The target was the addiction module toxin RelE from Parvularculaceae, possibly a single domain of it: MIRHHTVVETEEFAADARHLKISEEEVTRIITEVSLNPDGGDVIANSGGLRKVRIAGRGGGKSGGYRILVLYLNQTCPTYLFAILSKGERANFSKAELAELRMLAAETKRYWKERKR

The starting binder was a 125-residue nanobody: EVQLVESGGGLVQPGGSLRLSCAASGVTFSDNVMGWFRQAPGKGREFVATHALTDLSDRTNYADSVKGRFTISRDNAGNSVYLQMNSLRAEDTAVYYCLFFSLGYTPSSSAGLYWGQGTQVTVSS

Co-folded model of the target and the binder:
């Protein structure tokens, strides 16, 4: 049995997926890939756990695949999907988007740290 | 689903005051962040103030540009957040967005980040 890490979709991620017209099957595939490798992707320095994860497109979305903004804390805490963009639409997340989510990531990390003692 | 309704925006002269309100409905998880971001024309959305409220924490944060002028608060139930804006300046002109972010997760709760529709604040003589 393959173990899947708990993944939480934020409403912001869900709204992005609807805007990009990503099928529910493709969203499920993206979630599954993150759940199997929750500490993957490129770490964003000084963010408290934010990472950029690249996932190949498999049809239904924009060409060039996806970039997902993910918060990974540790193996016992849920991984959060904060945002998604299609590389065919734009290349990366803006500084403003990252700044917004960095603040929420810090509060999320503090919240789970307080409960792990 | 959490829904946010903002109110209290308007036109005000420099040096004036406004109080923004945001009511959250559909809240099923009490540990959360509520707060305010704003977006001026031609600019990105920027942080204004947040209030993180949990059974272990009660923390406010302010952008440097509003410290001493703006105060964030909540009602007793914690489902509404307020922004008292004093000594308003032309650079405070923006659409102000309420945010709600659940800090935890349970199978019965909506996780995530929710934004209001925004309320316009215009500071002009």

The site combined a helical stretch of the target, from E100 to R115, with strand residues V8, Y80 and F82 and the acidic pair E11 and E12. The binder's CDR1 and CDR2 lay along the helical stretch, where its D31 and D55 formed salt bridges with target R115. CDR3 reached across to the strands, and framework residues met target E100, M103 and E12. Numbering is sequential along each chain, not by an antibody scheme. All structures and effects reported here were computed, not measured.

Round 1 combined V33I in CDR1 with L56F in CDR2, and the variant lost predicted affinity. Binder V33 had packed against target E107, and binder L56 against target E114. The variant could not be placed reliably, so its contacts were unknown. Both swaps added bulk and may have crowded the helix, but neither could be blamed individually.

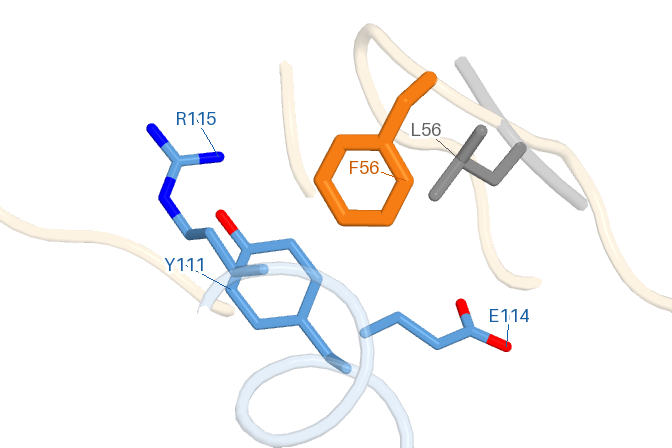
L56F is shown near target Y111, E114 and R115, with the old side chain in gray, the new one in orange and target residues in blue. The close-ups each come from a single predicted structure, whose polar contacts are dashed; some don't hold up in repeat predictions, and the text doesn't count them.

In round 2, the CDR3 swaps F101H and G104L appeared strongly detrimental to binding in the prediction. Binder F101 had rested on target F82 and L104, while binder G104 only grazed target Y80 and Y111. No dependable complex emerged. Histidine may have been too polar for that hydrophobic patch, or leucine may have denied the loop the room and flexibility that glycine allowed.

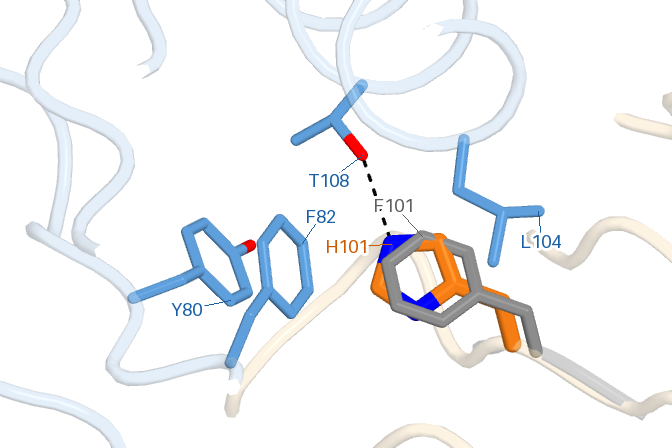
F101H is shown with target Y80, F82, L104 and T108.

Round 3 set D55Y in CDR2 and Y105F in CDR3 against the working design, and the computed outcome was negative for binding. The first swap removed the charge that had paired with target R115, and the second took the hydroxyl off a ring that had packed on target V8. The binding arrangement was too uncertain to show which mattered.

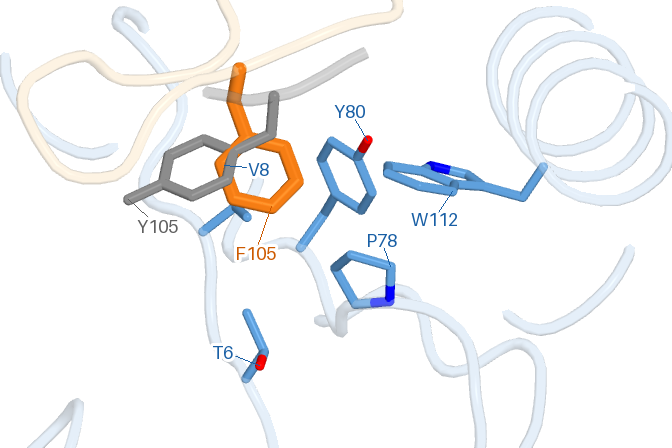
Y105F is shown with target V8, P78, Y80 and W112.

Round 4 introduced S57I alone, and predicted affinity fell. This CDR2 serine had made only marginal contact with target E114, and the variant had no reliable placement. A branched, nonpolar side chain may have suited the charged neighbor or the loop's shape poorly, though the contacts did not settle this.

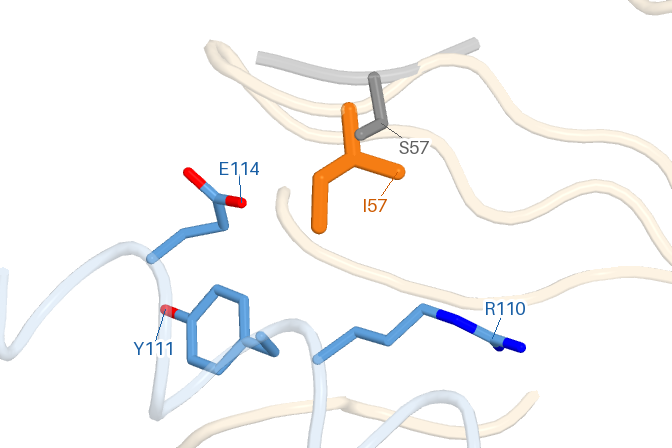
S57I is shown near target R110, Y111 and E114.

In round 5, D31V in CDR1 with A111M in CDR3 was predicted to be detrimental to binding. Besides its salt bridge, binder D31 had packed against and hydrogen bonded to target Y111. Binder A111 had just brushed target residues V8 to E11. Valine could keep neither polar interaction, and methionine may have needed more space than was available, but the modelled complex was too uncertain to check either idea.

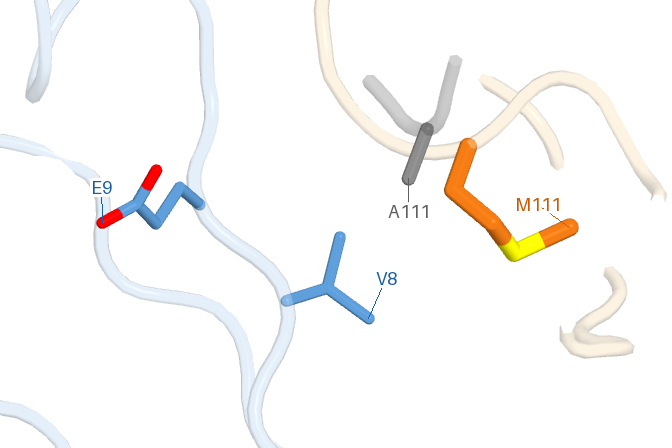
A111M is shown beside target V8 and E9.

Round 6 tested Y105F by itself, and computed binding was flat relative to the working design. The phenylalanine stayed on target V8 and also packed against target P78 and W112. The hydroxyl therefore seemed dispensable, which pointed to D55Y as the likelier cause of the loss in round 3.

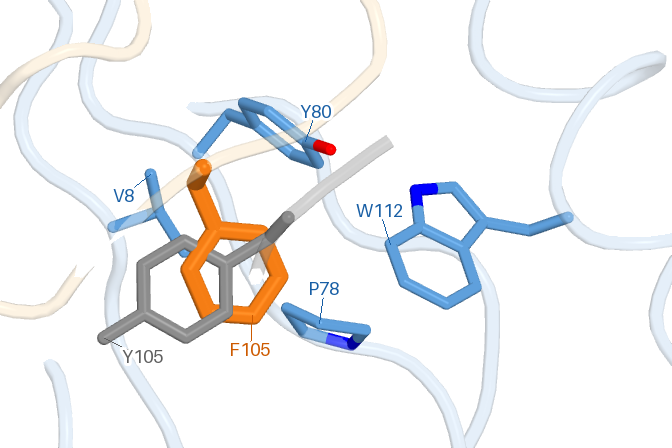
Y105F is shown among target V8, P78, Y80 and W112.

Round 7 made the swap D31S, which left predicted affinity about level. Serine still packed on target Y111 but lost the hydrogen bond to it and the salt bridge to target R115. Meanwhile, binder T54 gained a hydrogen bond to target E114, possibly in compensation. The charge at binder position 31 was apparently not essential, so its removal alone was unlikely to explain round 5.

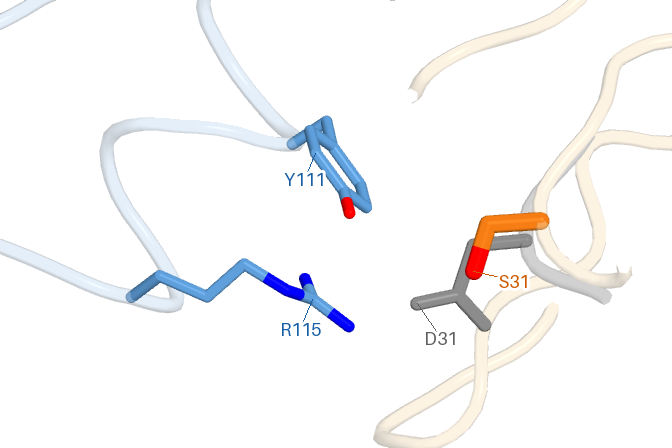
D31S is shown with target Y111 and R115.

In round 8, L113V in CDR3 appeared inconsequential for modelled binding. Leucine had packed on target E12 and L104, whereas valine packed on target F82 and L104. The shorter side chain traded one neighbor for another, suggesting that leucine's full length was not needed.

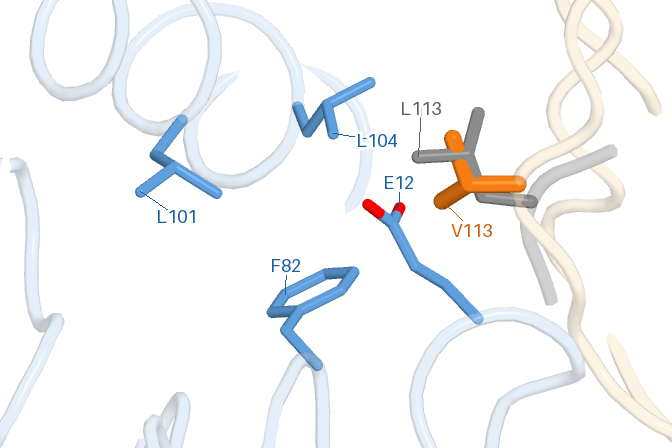
L113V is shown with target E12, F82, L101 and L104.

Round 9 compared L53I with the working design, and the computed outcome was flat. Neither side chain at this CDR2 position made steady contact with the target, consistent with an exchange of isomers having little effect. The starting sequence remained the working design.

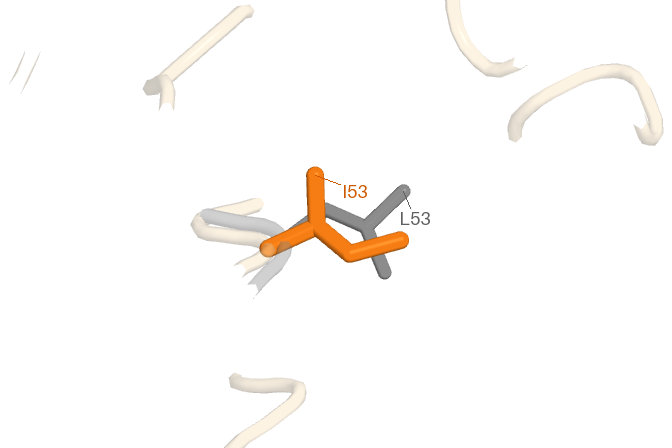
L53I is shown with no target residue close enough to be drawn.

Round 10 paired A52V in CDR2 with F101Y in CDR3, and the variant gained predicted affinity. Valine packed on target E107, as alanine had. Tyrosine kept the ring contacts with target F82 and L104 and added a hydrogen bond to target T108. A ring that covered the hydrophobic patch while reaching a polar partner offered a plausible explanation, although A52V may also have contributed. Both swaps entered the working design.

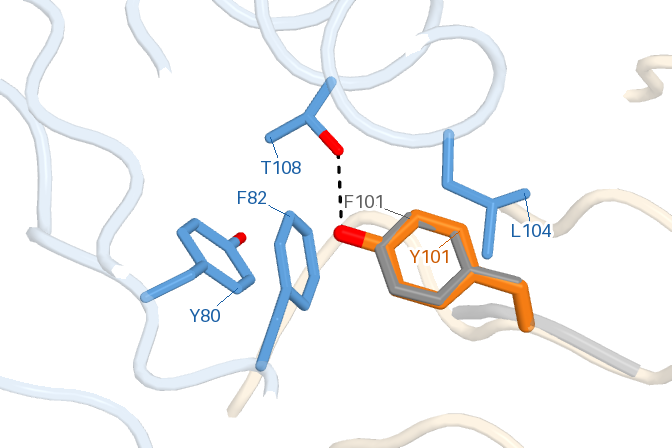
F101Y is shown with target Y80, F82, L104 and T108.

In round 11, D55N with Y101N was modelled as detrimental to binding. At binder position 55, the salt bridge to target R115 became a hydrogen bond. At binder position 101, asparagine still touched target L104 but lost target F82 and T108. Binder R45 and L99 also stopped packing on target E100 and L104, respectively. The loss could have reflected the missing ring, the missing charge or both.

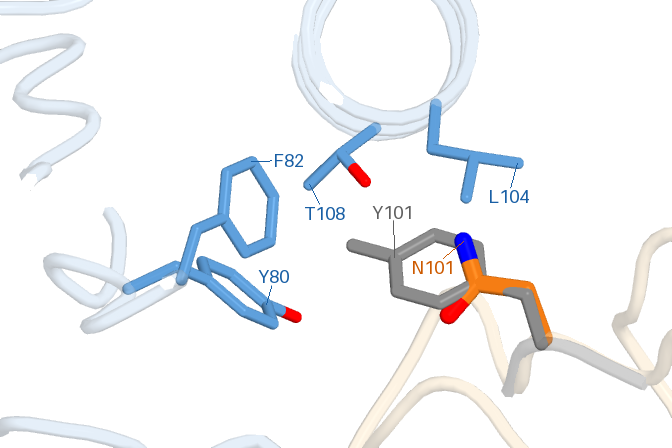
Y101N is shown with target Y80, F82, L104 and T108.

Round 12 set V33L and D55T against the working design, with a flat computed outcome for binding. Binder L33 kept the packing on target E107, and binder T55 hydrogen bonded to target R115 in place of the salt bridge. Binder F47 and L99 lost their packing on target M103 and L104, respectively. A small, neutral polar residue thus seemed acceptable at position 55, making Y101N the stronger suspect in round 11. Neither swap was kept.

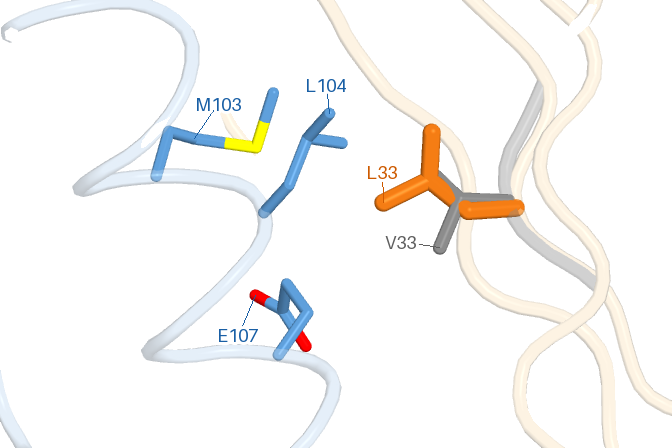
V33L is shown with target M103, L104 and E107.

Round 13 combined R59Y in CDR2 with S110R in CDR3, and predicted affinity rose. Binder R59 had formed a salt bridge with target E107 but also lay against the like charge of target R110. Tyrosine packed on and hydrogen bonded to both. At binder position 110, serine had made no steady contact, whereas arginine packed along target E9, T10 and E11 and formed a salt bridge with E11, despite lying near target R18. Relief of repulsion at one position and a new charge pair at the other could each have helped. Both swaps were carried forward.

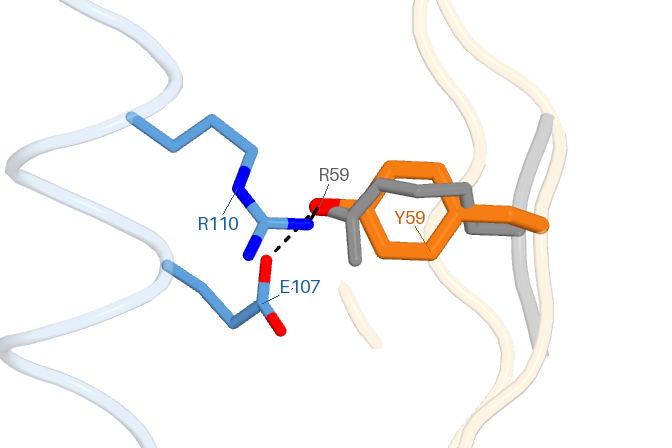
R59Y is shown with target E107 and R110.

In round 14, L56K with R110L appeared detrimental to predicted binding. Binder L56 had packed on target E114 and R115, but lysine lost that packing and placed a positive charge near R115. Binder L110 still lay on target E9, T10 and E11, without the salt bridge or the nearby like charge of target R18. Both swaps plausibly worsened the charge match, and their shares could not be separated.

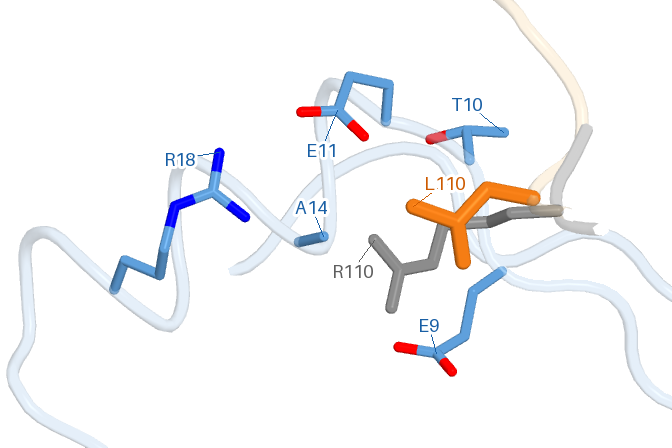
R110L is shown with target E9, T10, E11, A14 and R18.

Round 15 compared L113A with the working design, and the computed outcome was positive for binding. Alanine kept the contact with target E12 and gave up target L104. Binder V52 and Y59 also stopped packing on target E107, as did binder Y105 on target W112. These losses did not explain the gain, although a smaller side chain may have let CDR3 settle more comfortably. The swap was kept.

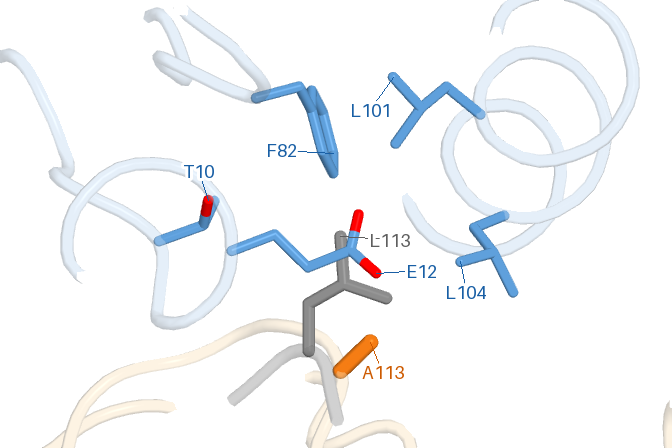
L113A is shown with target T10, E12, F82, L101 and L104.

The best design overall carried A52V, R59Y, F101Y, S110R and L113A. Its interface was modelled with confidence, and its predicted binding was far better than that of the starting nanobody.

Its sequence was: EVQLVESGGGLVQPGGSLRLSCAASGVTFSDNVMGWFRQAPGKGREFVATHVLTDLSDYTNYADSVKGRFTISRDNAGNSVYLQMNSLRAEDTAVYYCLFYSLGYTPSSRAGAYWGQGTQVTVSS

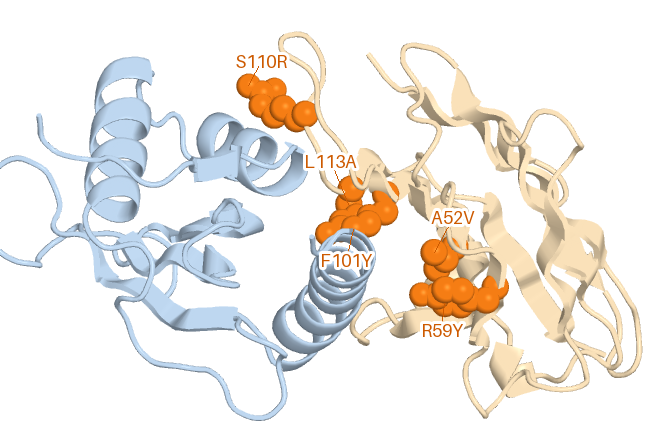
The final complex is shown with the target in pale blue, the binder in pale orange and the side chains that differ from the start as orange spheres.

Overall, the predictions favored an aromatic ring at binder position 101 over target F82 and L104, with tyrosine also reaching target T108. They favored tyrosine at binder 59 against the oppositely charged target E107 and R110, together with arginine at binder 110 beside target E11. Each of these three arrived with a partner swap, so only alanine at binder 113 had an isolated benefit. Around this core, the best design kept leucine at binder 56 on target E114 and framework contacts with target E100 and M103. Aspartate or a small polar residue was tolerated at binder 31 and 55 near target R115, as was either tyrosine or phenylalanine at binder 105 on target V8.

The predictions disfavored isoleucine at binder 57 and, by inference, tyrosine at 55 and asparagine at 101. More tentatively, because the swaps came in pairs, they argued against histidine at binder 101, added bulk at 56, 104 and 111, a positive charge beside target R115, and removal of the one facing target E11.